Engineer: The surface our minibinder covers is a patch of strands and loops on a DUF736 family protein from Stappiaceae.

The target sequence: MLANILHFENETLIGSKATGTIATLDWDLTIEAEPVTSDNDKAPTHRLYGRSPAGHRIDCGAIWKNTSRETGKPYLSLDIPTRNFKANLGQAAGQDDPAVQAIIPWN

The starting binder: SSEELFTFEEMVSLLQRFAAAGVMDRKKARDFAGEVAQGYATGVSPEDRRKYNRRIRKYLRKYRALQS

The predicted pose of the binder on its target:
């Protein structure tokens, strides 16, 4: 499994489960993204879950739908607040499958 | 100038540099980087690629002026 990649179950992304890993110089985290169904446009698209050292599944963050203020174009972002980690999702290097999304840190 | 178009990776890297240098508003740079990233994942039209490059070159000129 390549680091800083999310593998969505299908190309739609929103409504699709995903799994992946985040790796930094200081820490690694294997994550699962579970889709959220909500009529609220401000709700996250997914909740993120990691594992504690003892193996407990822990809600650690979310994926969000954003709209560029200047252009109105959508994009997805990811955050893990307890790690002060923020990222955008997008094109993965060497991949042309939309279900494979790179986690591109944004700090 | 206008000879070559930046790659996706180059555009994202430049946007991070523009934001860090204060040449481009940090929120604006993140929004644009997200738009570029998502556009390339789903396919980008030649027209959109040229528009992205024009925006990047606008800030690149400001950025290079600071480096001199």
């Amino acid at each position: 499994m390549l680091a800083n990649i999310l593998h969505f179950e299908n190309e739609t992304l929103i409504g699709s489960k995903a799994t992946g890993t985040i790796a930094t110089l200081d820490w690694d985290l294997t994550i699962e993204a579970e889709p959220v169904t909500s009529d609220n446009d401000k709700a996250p698209t997914h909740r993120l879950y990691g594992r504690s050292p003892a193996g407990h599944r822990i809600d650690c963050g979310a994926i969000w739908k954003n709209t560029s203020r200047e252009t109105g174009k959508p994009y997805l972002s990811l955050d893990i607040p307890t790690r002060n980690f923020k990222a955008n999702l997008g094109q993965a290097a060497g991949q042309d499958d939309p279900a494979v999304q790179a986690i591109i840190p944004w700090n | 100038s206008s000879e070559e178009l930046f790659t996706f990776e180059e555009m994202v890297s430049l946007l991070q540099r523009f934001a860090a240098a204060g040449v481009m508003d940090r929120k604006k740079a993140r929004d644009f980087a997200g738009e570029v990233a998502q556009g390339y994942a789903t396919g980008v039209s030649p027209e959109d690629r040229r528009k992205y490059n024009r925006r990047i070159r606008k800030y690149l000129r400001k950025y290079r002026a600071l480096q001199s």

Analyst: The binder lies across that patch mainly with its second helix. All structures and outcomes here are computed, not measured. Each variant is compared with the parent sequence, the best design so far.

Engineer: Binder E35, in helix 2, hydrogen-bonds to target T71 and rests against K73. Would E35K strengthen the grip?

Analyst: No, the predicted grip weakens, and no reliable pose emerges. A positive charge beside target K73 is probably repelled.

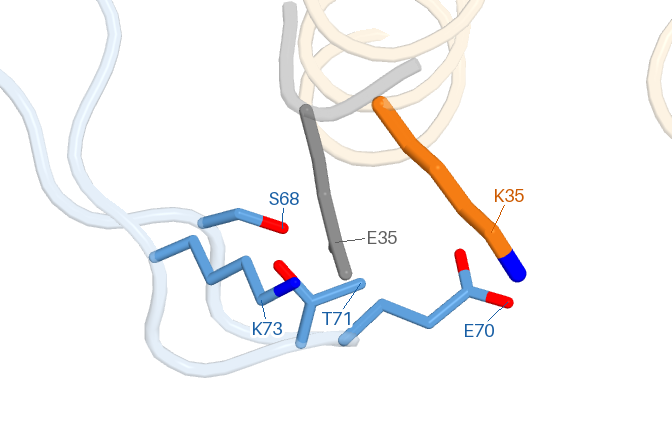
E35K near target S68, E70, T71 and K73, with the old side chain gray, the new one orange and target residues blue. In every panel, a dashed line is a polar contact in that particular model; the text counts only contacts that most of the models share.

Engineer: Binder A37, in helix 2, shares a backbone-to-backbone hydrogen bond with target Q91. Does the A37G variant bind less well?

Analyst: No, it is predicted to bind far better and becomes the parent sequence. That bond stays, binder Q38 gains hydrogen bonds to target Q101 and the L89 backbone, and binder Y40's backbone bonds to target Q91. Removing the methyl group probably lets the helix settle closer.

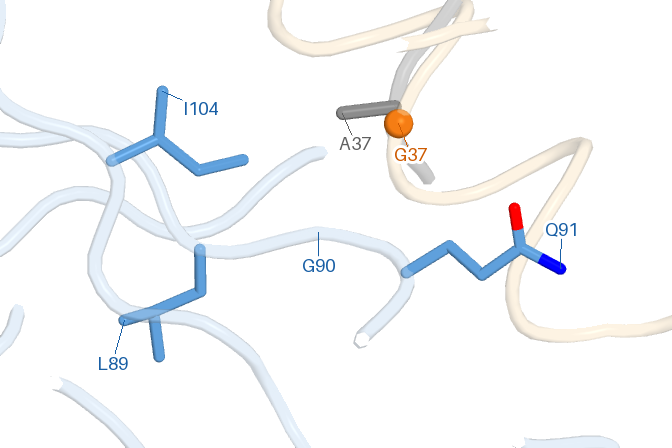
A37G beside target L89, G90, Q91 and I104.

Engineer: That Y40 also leans on target Q91. Is Y40W likely to gain or lose affinity?

Analyst: It is expected to lose affinity. The tryptophan finds no stable contact, and binder F8 and T42 lose target Q91 and P98, respectively. The larger ring may not fit.

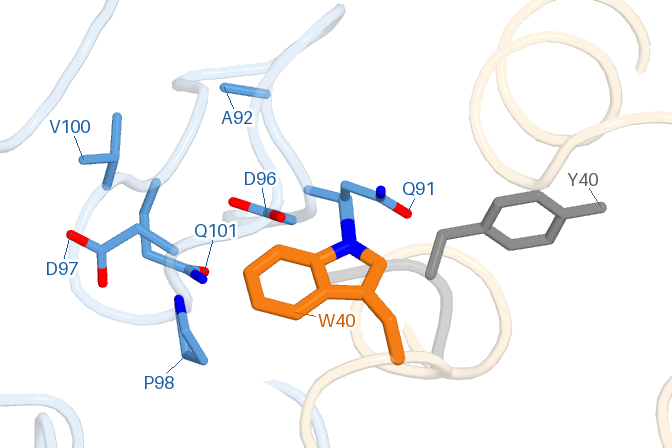
Y40W near target Q91, P98 and Q101.

Engineer: Binder L15, in helix 1, grazes target W106. Does L15H cost us anything?

Analyst: Yes, predicted binding drops. Histidine also just brushes W106, while binder R55 loses its salt bridge to target E70. A polar ring might disturb the binder's own packing, but the contacts don't settle it.

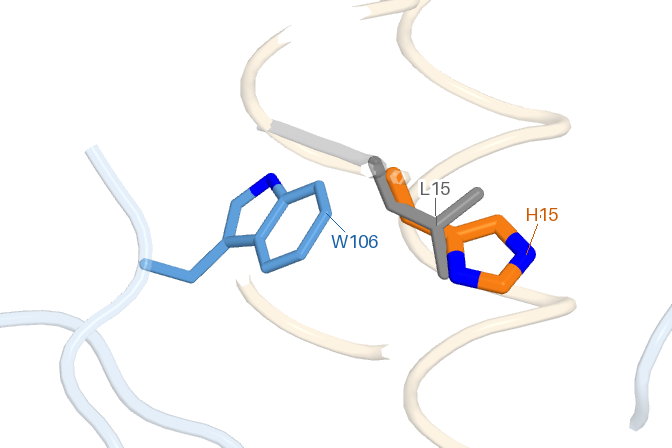
L15H beside target W106.

Engineer: Binder T42, in helix 2, touches target P98. Any binding benefit from T42Q?

Analyst: Yes, a predicted benefit, and the change is kept. Glutamine still touches P98, and binder Y40 loses its backbone bond to target Q91, so the contacts leave the gain unexplained.

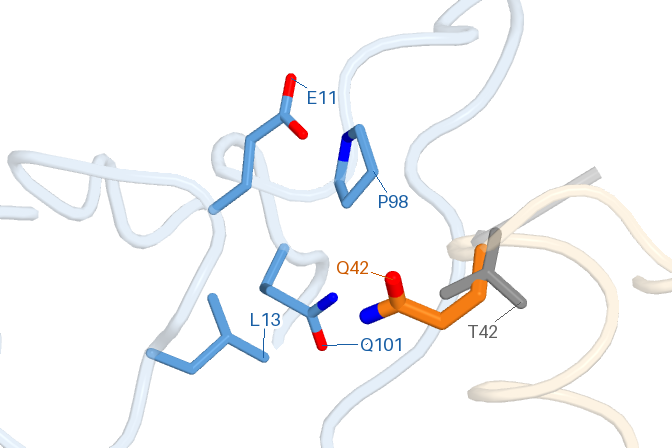
T42Q near target E11, L13, P98 and Q101.

Engineer: Its binder neighbor A41 sits against target Q91. Does A41H weaken binding?

Analyst: Yes, predicted binding falls sharply. Histidine reaches target P98 and hydrogen-bonds to Q101 and the Q91 backbone, but binder Q42 loses its P98 contact. Crowding probably outweighs the added bonds.

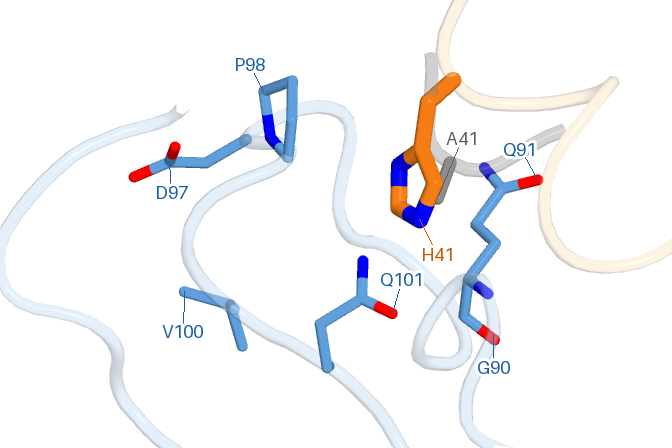
A41H among target G90, Q91, P98 and Q101.

Engineer: Binder Q16, in helix 1, bonds to target P105's backbone and touches W106. In helix 2, K27 touches target R69, and Y40 touches target Q91. Would Q16K, K27D and Y40F together strengthen the grip?

Analyst: Yes, modelled binding strengthens, and all three carry forward. K16 keeps the old contacts, D27 adds a salt bridge and a backbone hydrogen bond to R69, and F40 regains the backbone bond to Q91. Binder K28 loses its salt bridge to target E70. Pairing an acid with R69 plausibly helps, but no change can be credited alone.

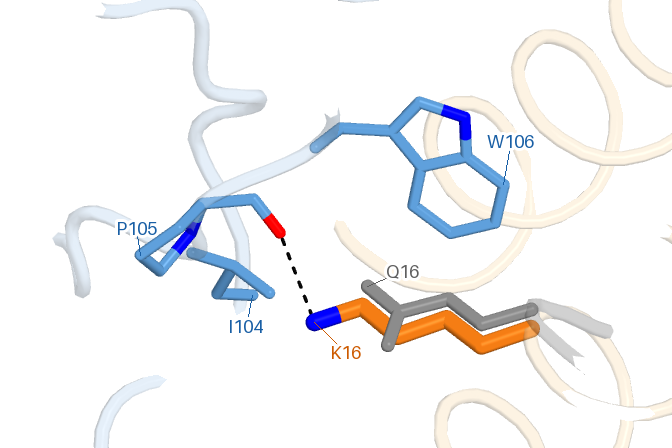
Q16K beside target I104, P105 and W106.

Engineer: Binder D31, in helix 2, touches target S68, forms a salt bridge with R69, and hydrogen-bonds to Y75 and the R69 backbone. Does the D31S variant bind less well than the parent sequence?

Analyst: No, about as well in the prediction, so D31 stays. Serine gives up the salt bridge and the Y75 bond but keeps the rest. Nearby contacts shift both ways, and gains such as binder F32 against target E70 may compensate.

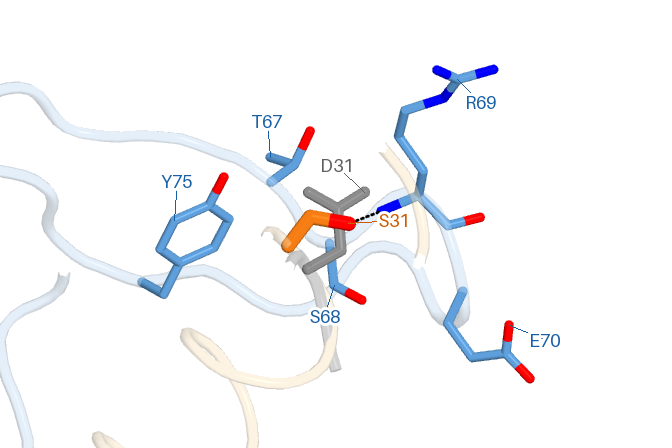
D31S near target S68, R69, E70 and Y75.

Engineer: Binder G37 holds its backbone bond to target Q91. Assess whether G37Q is likely to gain or lose affinity.

Analyst: A large loss is predicted, and the binder can't be placed with confidence. As glycine also beats alanine, there is probably little room for a side chain here.

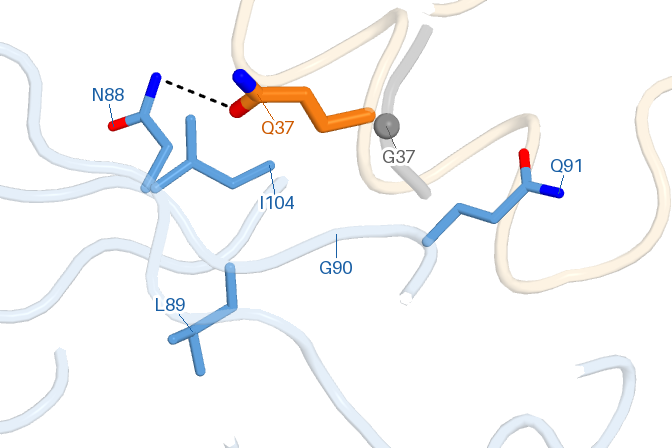
G37Q near target L89, G90, Q91 and I104.

Engineer: Binder E9, in helix 1, skims target A93, while binder F40 and Q42 meet target Q91 and P98. Does combining E9F, F40A and Q42R cost us anything?

Analyst: Yes, computed binding declines. F9 lies against target Q91, A92 and A93, and R42 adds a bond to target E11's backbone, while A40 touches Q91 without the backbone bond. Losing the ring at 40 may matter, but the effects can't be separated.

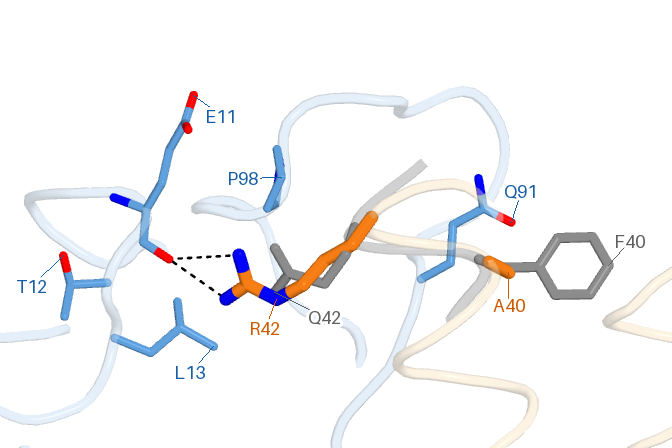
Q42R and F40A near target E11, Q91 and P98.

Engineer: Binder R26, in helix 2, hydrogen-bonds to target N107's backbone. Any benefit from R26V?

Analyst: Neither benefit nor harm is predicted, so R26 stays. Valine only brushes target W106, and binder K28 recovers its salt bridge to target E70, perhaps offsetting the lost bond.

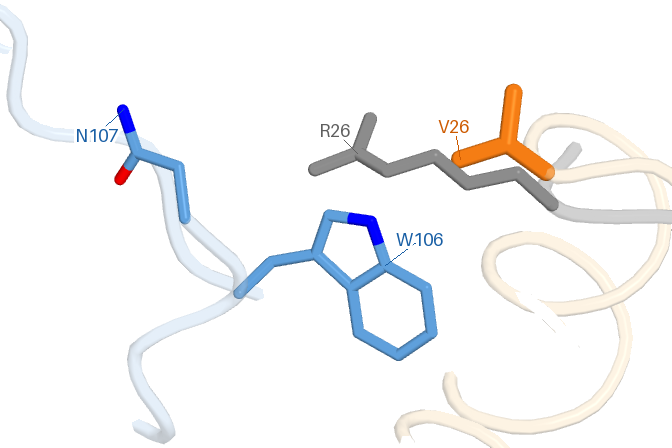
R26V beside target W106 and N107.

Engineer: Binder E9 grazes target A93, K16 meets target P105 and W106, and E35 meets target T71 and K73. Do E9M, K16R and E35K together weaken binding?

Analyst: Yes, greatly in the prediction, leaving no dependable pose. E35K is a suspect because it hurts alone, though the other changes may contribute.

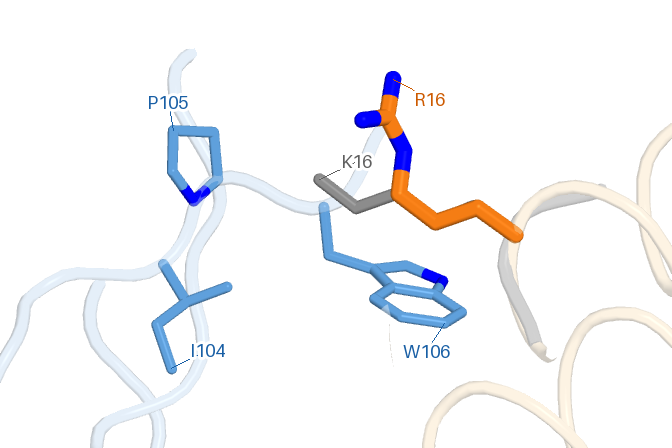
K16R near target I104, P105 and W106, with the variant laid onto the earlier design's pose.

Engineer: Binder F8, in helix 1, rests on target G90, Q91 and I104. Would F8Q strengthen the grip?

Analyst: Yes, predicted binding strengthens, and this becomes the parent sequence. Glutamine touches Q91 and hydrogen-bonds to its backbone. Binder R30 and D48 gain salt bridges to target D79 and K73, respectively, though binder Q38 loses its bond to target L89. An amide may suit this polar backbone better than a ring.

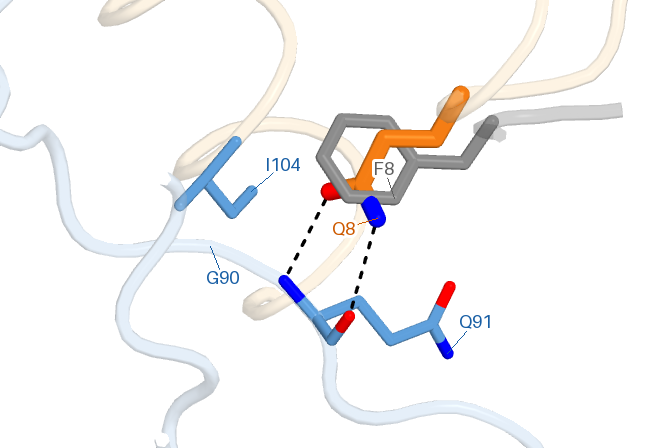
F8Q beside target G90, Q91 and I104.

Engineer: Binder E35 now hydrogen-bonds to target S68 and T71 and touches K73. Does the E35Q variant bind less well?

Analyst: No, modelled binding is about equal, and E35 stays. Glutamine keeps the T71 bond and reaches target Y75. The position seems to tolerate losing its negative charge, though not reversing it.

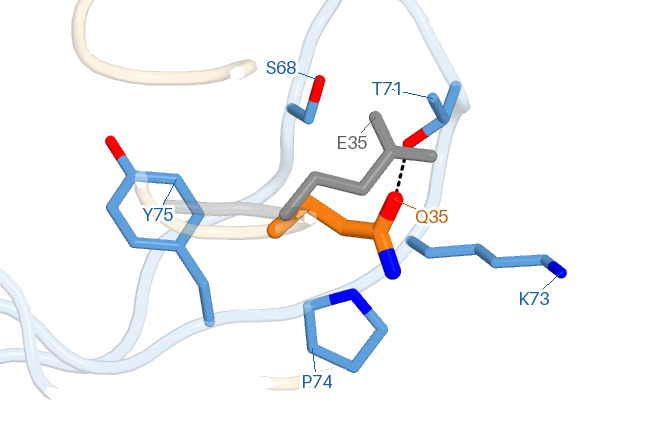
E35Q among target S68, T71, K73 and Y75.

Engineer: M24, in a binder loop, has no lasting target contact. Is M24I likely to gain or lose affinity?

Analyst: Neither is expected, and M24 stays. Isoleucine doesn't engage the target either, presumably because the position lies outside the interface.

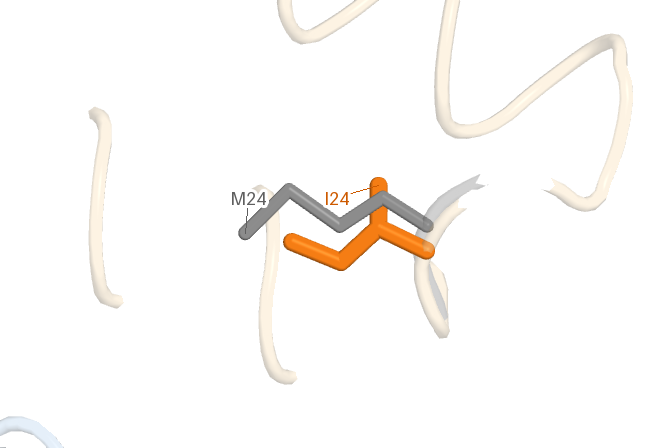
M24I, with no target residue close enough to draw.

Engineer: Binder A41 now nestles against target G90 and Q91. Does A41P cost us anything?

Analyst: Yes, the predicted loss is large. Proline still touches Q91, but binder Q8 and F40 no longer rest against it, and binder Q38 loses its bond to target Q101. Proline lacks a backbone amide hydrogen and probably distorts helix 2.

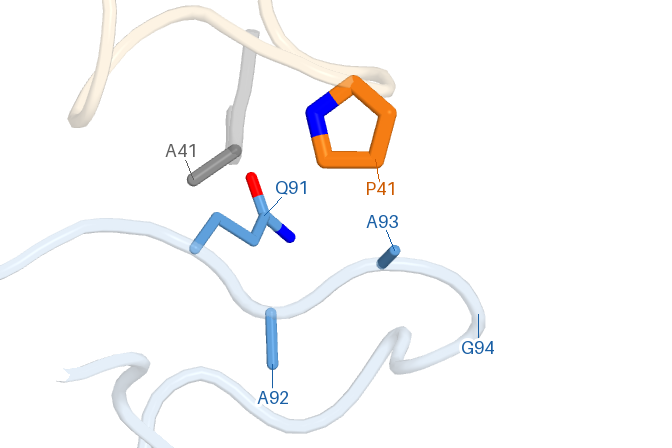
A41P near target Q91, A92, A93 and G94, with the old binder laid onto the new pose.

Engineer: Binder A29, in helix 2, lies against target W106. Any benefit from A29Y?

Analyst: No predicted benefit or harm, so A29 stays. Tyrosine adds a bond to W106's backbone, but binder K16 loses contact with W106, and binder R30 loses its links to target D79 and A87. These may cancel out.

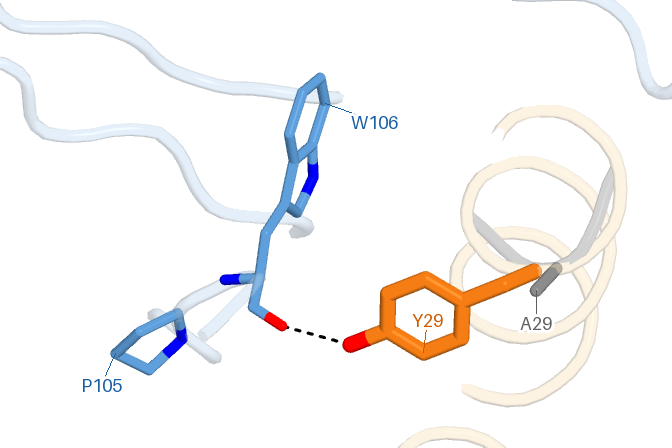
A29Y beside target P105 and W106.

Engineer: Which design comes out best?

Analyst: The one carrying F8Q, Q16K, K27D, A37G, Y40F and T42Q. It is predicted to bind far better than the start, with a confidently modelled interface.

Its sequence: SSEELFTQEEMVSLLKRFAAAGVMDRDKARDFAGEVGQGFAQGVSPEDRRKYNRRIRKYLRKYRALQS

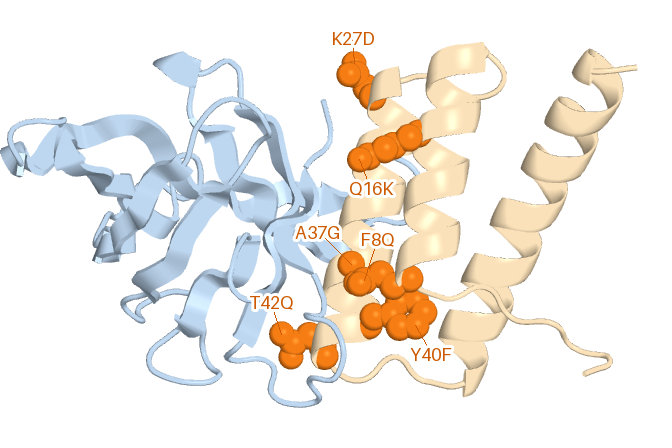
The final complex, with the target pale blue, the binder pale orange and side chains that differ from the start as orange spheres.

Engineer: What does this target want from a binder?

Analyst: The predictions favor a helix fitting closely against target G90 and Q91. On the binder, that means glycine at 37, alanine at 41, phenylalanine or tyrosine at 40, and glutamines at 8 and 42, facing target Q91 and P98.

Binder L15, K16, A29, R30 and A33 surround target W106 with aliphatic surface, and R30 also bonds to target D79, A87 and N88. Binder D27 and D31 pair with target R69, K28 and R55 with target E70, and D48 with target K73. Not every charge appears necessary, since serine at 31 or glutamine at 35 serves about as well.

The predictions disfavor side chains at binder position 37, bulk or proline at 41, tryptophan at 40, histidine at 15 and lysine at 35. Here a close fit seems to count for more than added contacts.